# Side-chain substitutions in a minibinder against a Saprospiraceae MarR regulator

A protein surface that mixes hydrocarbon with charge poses a double problem: a binder must cover the nonpolar groups while leaving the charged ones either solvated or suitably paired. The site examined here, on a MarR family transcriptional regulator from a Saprospiraceae bacterium, was such a surface, largely helical, with leucine and phenylalanine interspersed among basic and acidic residues.

Target sequence: MPGSSSQVSIEKKHEISGFTLEKTVKLMKLTFSRILLMHQDVDVTVDQWVVMHILCKHQQLSQQELGELTFKDAPTITRIIDLLVQKGLVIRSTDEKDRRRFMIKLTTEGIEKYRFIEPIVQEFRAEAYAGISVDELLMLQNTLNKIFVNLSKQN

Starting sequence of the 93-residue minibinder: EEEEEEEEEEEEEEEEDKKEFRREFRKKLAKGFSLIFYLFELEELYEESGEDNEEIKDLYDFVSDELDEVEDEMEDLQERYQRKRARRRRRAQ

Predicted starting complex, target first:
């Protein structure tokens, strides 16, 4: 047992507080939701926008792939996709190479809505990243990716 | 003439539903920001206690769970509003 008379060295080793990470992510999502609400012509949730963003990057994906990339379970991702289809922002189509799969992609209206939201996302980023350099953001991203990979190997 | 009156009533209902949704959503946002502020204060208290106070840690976790519920409520609110809009558009056709 470390002795009561010894002060264990409390050298600040660059550690990330779990509290700081958790509250920061929650605050970012809440702030983005507020900014989206302030723009009356935007009718998507943060979760819906994330799916649209991923589809914009990947052109089209299966529903399973979307669930994996968003870390959402199958019922949740299905519900988000159904709402986007109902709004006419996303469509389901059969895969030409495997007709047993359905592929999800943005419609023309979905692409236009995504472009309309882009400056609103930049408004959020300007607020969230104020005073933070591009290099600092890249280092943070790389560090988070390394942590994610380390933990993924253990499971 | 009667068609114009029905269209005006539909537009008024849609605008009223939108105002109610925005009002309720703003209430949830305000609660969420209050809970975030409380999490910040609890973290400071935990650090001041030498990171050894289980009551503060338990309270933090409870408040964090409350915030998750607020986020769920905001999603439910928007989904209900979107369904209302979808049903109204189908009836108008």
């Amino acid at each position: 047992m470390p002795g009561s008379s010894s002060q264990v060295s409390i050298e600040k080793k660059h550690e990330i507080s779990g509290f700081t990470l958790e509250k920061t992510v929650k605050l970012m999502k809440l702030t983005f939701s507020r900014i989206l609400l302030m723009h009356q012509d935007v009718d998507v949730t943060v979760d819906q926008w994330v799916v649209m963003h991923i589809l914009c990057k990947h052109q089209q994906l299966s529903q399973q792939e979307l669930g994996e990339l968003t870390f959402k379970d199958a019922p949740t991702i299905t519900r988000i996709i159904d709402l986007l289809v109902q709004k006419g922002l996303v469509i389901r189509s059969t895969d030409e190479k495997d007709r047993r799969r359905f592929m999800i992609k943005l419609t023309t209206e979905g692409i236009e809505k995504y472009r309309f939201i882009e400056p609103i996302v930049q408004e959020f980023r300007a607020e969230a990243y104020a005073g933070i350099s591009v290099d600092e953001l890249l280092m943070l991203q790389n560090t988070l990716n390394k942590i994610f990979v380390n933990l993924s190997k253990q499971n | 003439e009667e068609e114009e009156e029905e269209e005006e009533e539909e537009e008024e209902e849609e605008e009223e539903d939108k105002k109610e949704f925005r009002r309720e959503f703003r209430k949830k946002l305000a609660k969420g920001f209050s809970l975030i502020f409380y999490l910040f204060e609890l973290e400071e208290l935990y650090e001041e206690s030498g990171e050894d106070n289980e009551e503060i840690k338990d309270l933090y976790d409870f408040v964090s769970d409350e915030l998750d519920e607020v986020e769920d409520e905001m999603e439910d609110l928007q989904e209900r509003y979107q369904r209302k809009r979808a049903r109204r558009r189908r009836r108008a056709q």

All structures and binding effects described here were model predictions, and experiments might show otherwise. At each step, mutations were made in the parent sequence, meaning the best binder found up to that point, and judged against it. Mutation names always refer to the binder.

## Step 1: p.Leu29Phe

The mutation p.Leu29Phe was predicted to be strongly deleterious. In the parent sequence, Leu29 of the binder's first helix lay against target Leu30 and Arg34. With phenylalanine, the binder could not be placed reliably, perhaps because a rigid ring fitted poorly in the space leucine had filled.

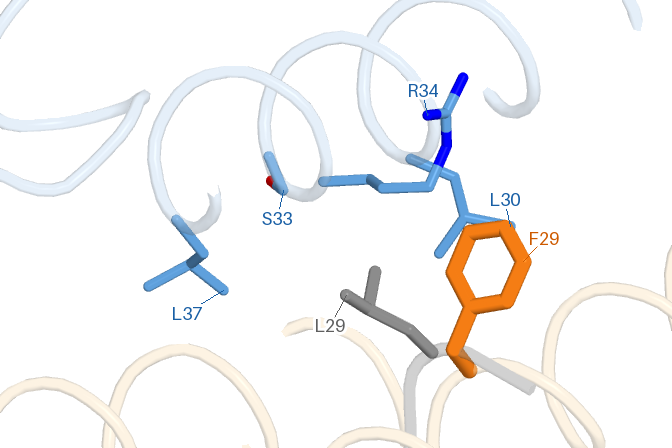
The p.Leu29Phe site near target Leu30, Ser33, Arg34 and Leu37, with the old side chain gray, the new one orange and target residues blue. Each close-up shows one of several predicted models, with close polar atoms joined by dashes; the discussion ignores those that don't recur across predictions.

## Step 2: p.Leu29Trp

For p.Leu29Trp, the predicted effect was strongly negative. No dependable binding arrangement emerged with this still larger ring. Together, the two aromatic substitutions suggested that extra hydrophobic bulk did not suit the space beside target Leu30 and Arg34.

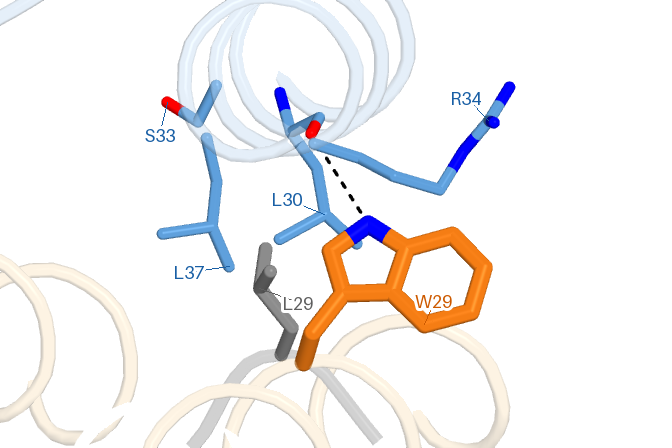
The p.Leu29Trp site with target Leu30, Ser33, Arg34 and Leu37.

## Step 3: p.Ile36Asp

The substitution p.Ile36Asp was predicted to diminish binding greatly. Ile36, in the first helix, had rested on target Lys26 and Leu27, and the variant's position on the target was uncertain. Although aspartate can pair with lysine, the cost of removing water from a carboxylate in this nonpolar setting probably outweighed any attraction.

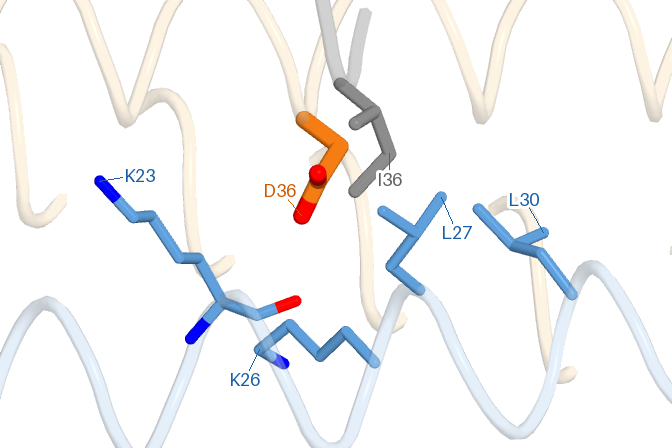
The p.Ile36Asp site with target Lys23, Lys26, Leu27 and Leu30.

## Step 4: p.Gly32Phe

Introducing p.Gly32Phe was predicted to be very harmful. Gly32 of the first helix had only grazed target Leu30, and with phenylalanine there was no convincing model of the complex. The glycine may have allowed a close approach between helices that a ring obstructed.

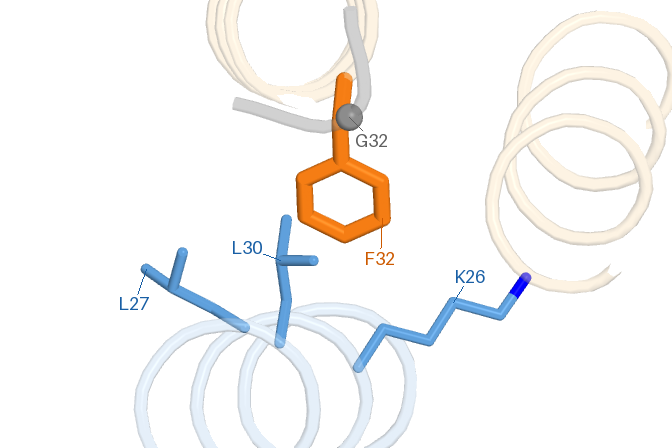
The p.Gly32Phe site with target Lys26, Leu27 and Leu30.

## Step 5: p.Leu29Val/p.Glu71Lys/p.Arg85His

The combination p.Leu29Val/p.Glu71Lys/p.Arg85His had a strongly negative predicted effect and left the binding mode unresolved. Valine shortened the side chain facing target Leu30 and Arg34. In the second helix, Glu71 had made marginal contact with target Lys26 and Lys29, and Arg85 with target Asp43. Lost packing and a new positive charge near the lysines were both plausible causes, but could not be separated.

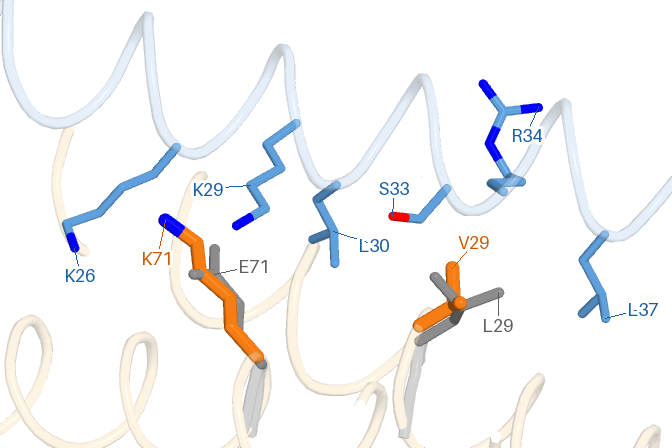
The p.Leu29Val and p.Glu71Lys sites, with the variant laid onto the parent's pose beside target Lys26, Lys29, Leu30, Ser33, Arg34 and Leu37.

## Step 6: p.Tyr60Phe

The mutation p.Tyr60Phe was predicted to be beneficial, and the variant became the parent sequence. Tyr60, in the second helix, had packed against target Phe19 and hydrogen-bonded to its backbone. Phenylalanine gave up that bond but contacted both Phe19 and Glu22, while binder Leu39 gained contact with target Lys23. The ring therefore seemed more useful than the hydroxyl, whose bond may not have repaid its desolvation.

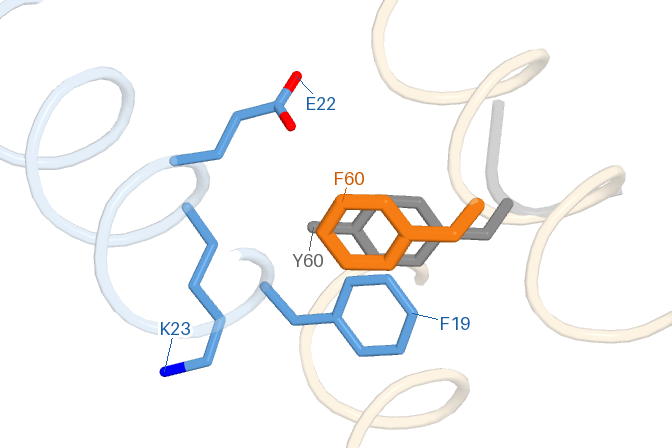
The p.Tyr60Phe site with target Phe19, Glu22 and Lys23.

## Step 7: p.Glu43Asp/p.Phe60Ala/p.Glu79Arg

Together, p.Glu43Asp/p.Phe60Ala/p.Glu79Arg were predicted to be highly deleterious, and no trustworthy placement was found. Binder Glu43, in the first helix, had touched target Phe19, hydrogen-bonded to Thr20 and formed a salt bridge with Lys23; aspartate had less reach. Alanine removed the ring at position 60. Binder Glu79, in the second helix, had paired with target Arg79, so its replacement brought like charges together. Any of these changes could have contributed.

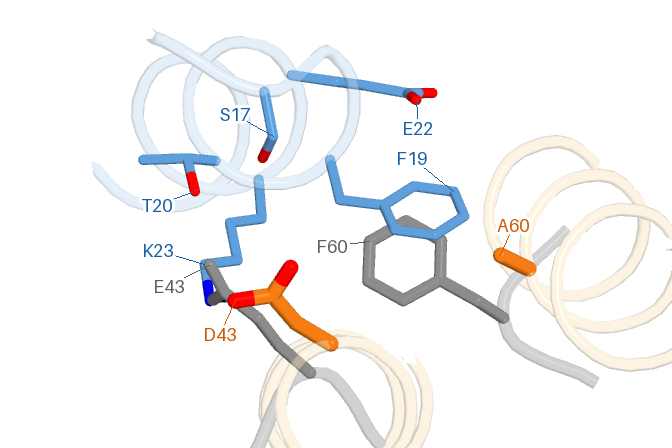
The p.Glu43Asp and p.Phe60Ala sites with target Ser17, Phe19, Thr20, Glu22 and Lys23.

## Step 8: p.Tyr46Val

The change p.Tyr46Val was predicted to be harmful. Valine at this first-helix position still touched target Phe19, as tyrosine had, but presumably covered the ring less fully than an aromatic partner could.

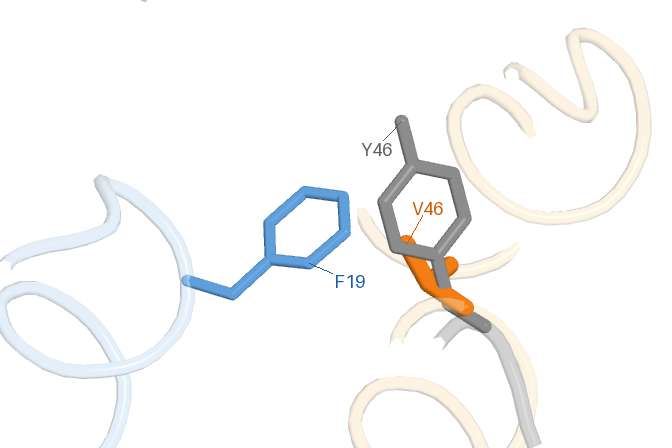
The p.Tyr46Val site with target Phe19.

## Step 9: p.Arg85Thr

The substitution p.Arg85Thr was predicted to boost binding and was carried forward. In the parent sequence, Arg85 had formed a salt bridge with Asp43 in a target loop, whereas threonine made no persistent contact. Instead, binder Gln78 hydrogen-bonded to Asp43, Tyr81 packed against it, and Gln82 hydrogen-bonded to target Gln48. Removing the long arginine may have let the second helix settle against this region.

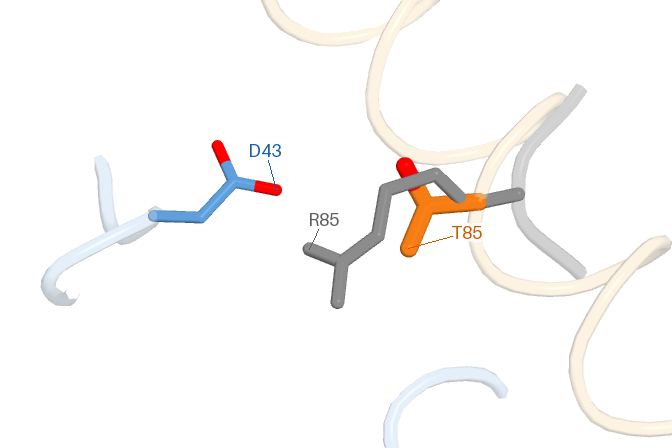
The p.Arg85Thr site with target Asp43.

## Step 10: p.Phe33Trp

With p.Phe33Trp, the predicted effect was strongly negative. Phe33 of the first helix had contacted target Leu27, Leu30 and Arg34; tryptophan kept the leucines but lost the arginine. Binder Phe21 also lost target Leu37, and Gln78 and Tyr81 lost target Asp43. The larger ring may have disturbed the seating of the helix.

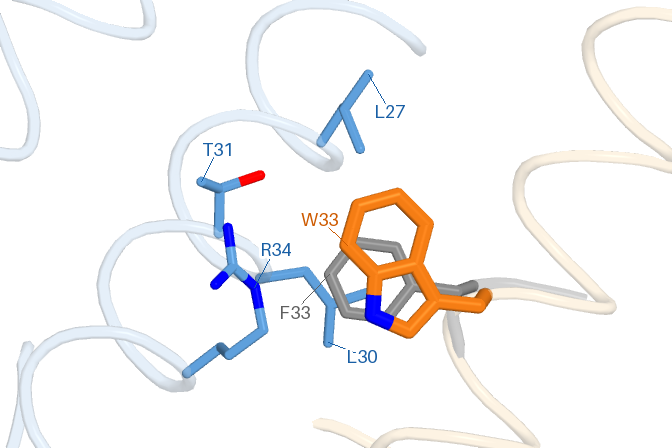
The p.Phe33Trp site with target Leu27, Leu30, Thr31 and Arg34.

## Step 11: p.Leu39Val

The mutation p.Leu39Val was predicted to diminish binding sharply. Both side chains at this first-helix position met target Lys23, so local contacts did not explain the size of the effect. Elsewhere, the Gln78 and Tyr81 contacts with target Asp43 disappeared, as did a like-charge approach between binder Asp61 and target Glu22. Valine's shorter reach and lower helix propensity were possible causes.

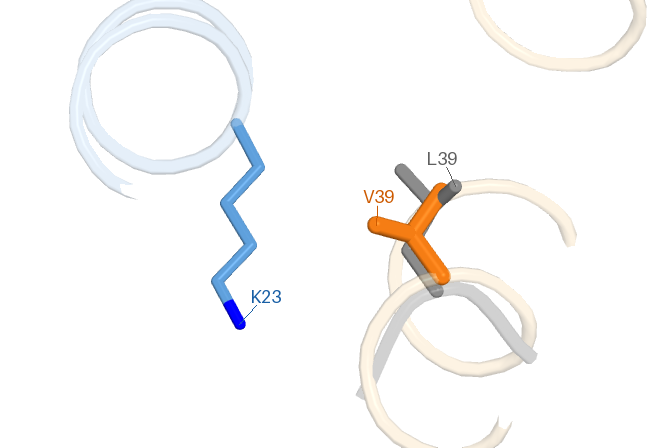
The p.Leu39Val site with target Lys23.

## Step 12: p.Arg22Gly/p.Phe25Leu/p.Ala86Met

The set p.Arg22Gly/p.Phe25Leu/p.Ala86Met was predicted to be roughly neutral, and the parent sequence was retained. In the first helix, glycine gave up arginine's contacts with target Leu37 and Gln40, including a hydrogen bond to the Leu37 backbone. Leu25 kept Leu37 but lost Ser33, while Met86 in the second helix touched target Gln86, as alanine had. The Phe21, Gln78 and Tyr81 contacts lost in step 10 vanished here too, suggesting that their loss alone was not costly, although compensation among the mutations remained possible.

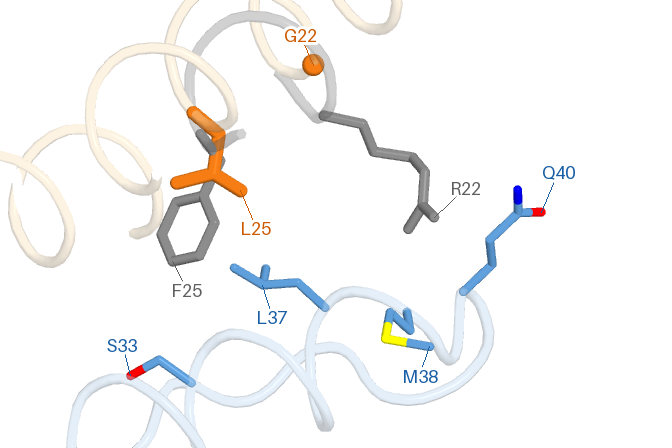
The p.Phe25Leu and p.Arg22Gly sites with target Ser33, Leu37, Met38 and Gln40.

## Step 13: p.Tyr46Glu

Making p.Tyr46Glu was predicted to be deleterious. In this parent sequence, Tyr46 lay against target Lys12 and Phe19, with a backbone hydrogen bond to Lys12. Glutamate retained only Phe19, and the Phe21, Gln78 and Tyr81 contacts were again absent. As with valine, losing the broad aromatic surface was a likely explanation.

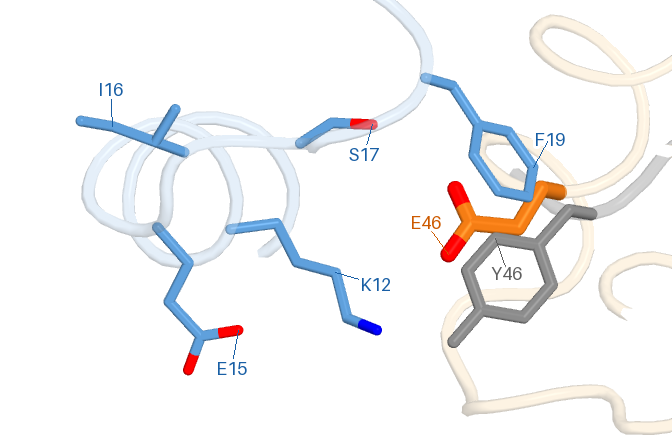
The p.Tyr46Glu site with target Lys12, Glu15, Ile16, Ser17 and Phe19.

## Step 14: p.Phe21His/p.Lys57Glu/p.Tyr81Phe

For p.Phe21His/p.Lys57Glu/p.Tyr81Phe, the predicted effect was negative. His21 no longer held target Leu37, and in the second helix Glu57 and Phe81 only brushed their former partners, target Phe19 and Asp43. Binder Glu43 gained a hydrogen bond to the target Thr20 backbone, but Arg22 lost packing against target Leu37 and Gln82 against target Asp43. The penalty may have reflected this general loosening and could not be assigned to one mutation.

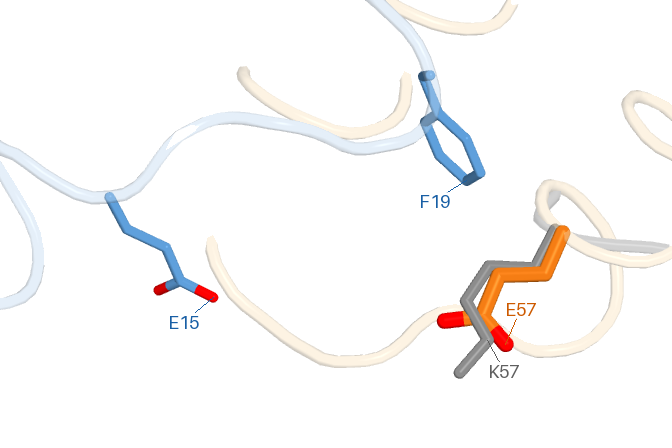
The p.Lys57Glu site with target Glu15 and Phe19.

## Step 15: p.Glu43Gln/p.Asp61His/p.Gln82Asp

The combination p.Glu43Gln/p.Asp61His/p.Gln82Asp was predicted to be helpful and was adopted. Binder Gln43 kept contact with target Phe19 and Thr20, and replaced the Lys23 salt bridge with a hydrogen bond. His61 made no lasting contact but removed a negative charge near target Glu22. Asp82 gave up target Asp43, kept the hydrogen bond to Gln48 and formed a salt bridge with Lys87. Binder Lys18 gained a hydrogen bond to the target Gln40 backbone, while the Phe21, Gln78 and Tyr81 contacts lapsed once more. Better charge matching was a reasonable explanation, though no mutation was tested alone.

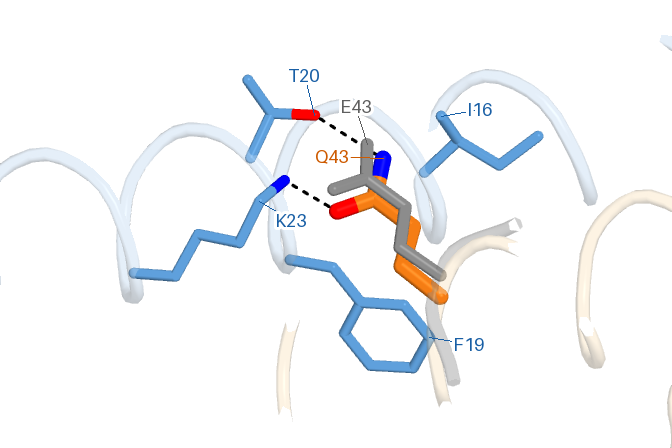
The p.Glu43Gln site with target Ile16, Phe19, Thr20 and Lys23.

## The resulting design

The best design carried p.Glu43Gln/p.Tyr60Phe/p.Asp61His/p.Gln82Asp/p.Arg85Thr. Its interface was modelled with confidence, and it was predicted to bind far better than the starting design.

Final sequence: EEEEEEEEEEEEEEEEDKKEFRREFRKKLAKGFSLIFYLFELQELYEESGEDNEEIKDLFHFVSDELDEVEDEMEDLQERYDRKTARRRRRAQ

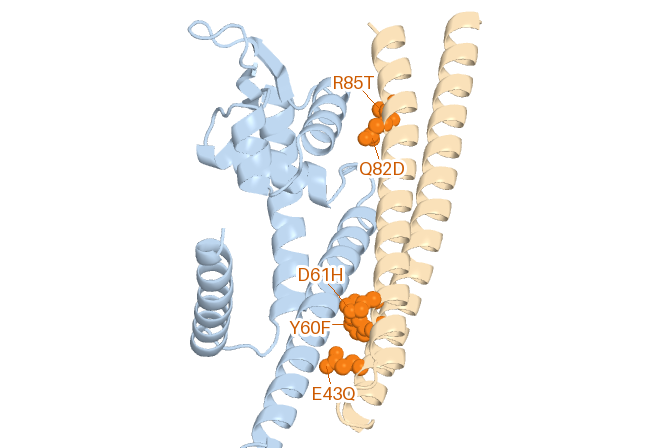
The final complex, with the target pale blue, the binder pale orange and side chains that differ from the start shown as orange spheres.

## What the target asked of a binder

The predictions favored closely fitted nonpolar side chains along the target helix bearing Leu27, Leu30 and Arg34: binder Leu29, Phe33 and Ile36, with glycine at 32 and leucine at 39, beside target Lys23. Around target Phe19, they favored aromatic rings, with tyrosine at binder position 46 and phenylalanine at 60.

Polar partners surrounded this core. In the final model, binder Gln43 bonded to target Thr20 and Lys23, while binder Asp68, Glu75, Glu79 and Asp82 paired with target Lys26, Lys29, Arg79 and Lys87, respectively, although their individual contributions were not tested. A salt bridge was not automatically an asset, since threonine was preferred to arginine at binder position 85.

The changes to avoid, on these predictions, were larger rings at binder positions 29 and 33, bulk at 32, a carboxylate at 36, shortening to valine at 39, and loss of the aromatic ring at 46.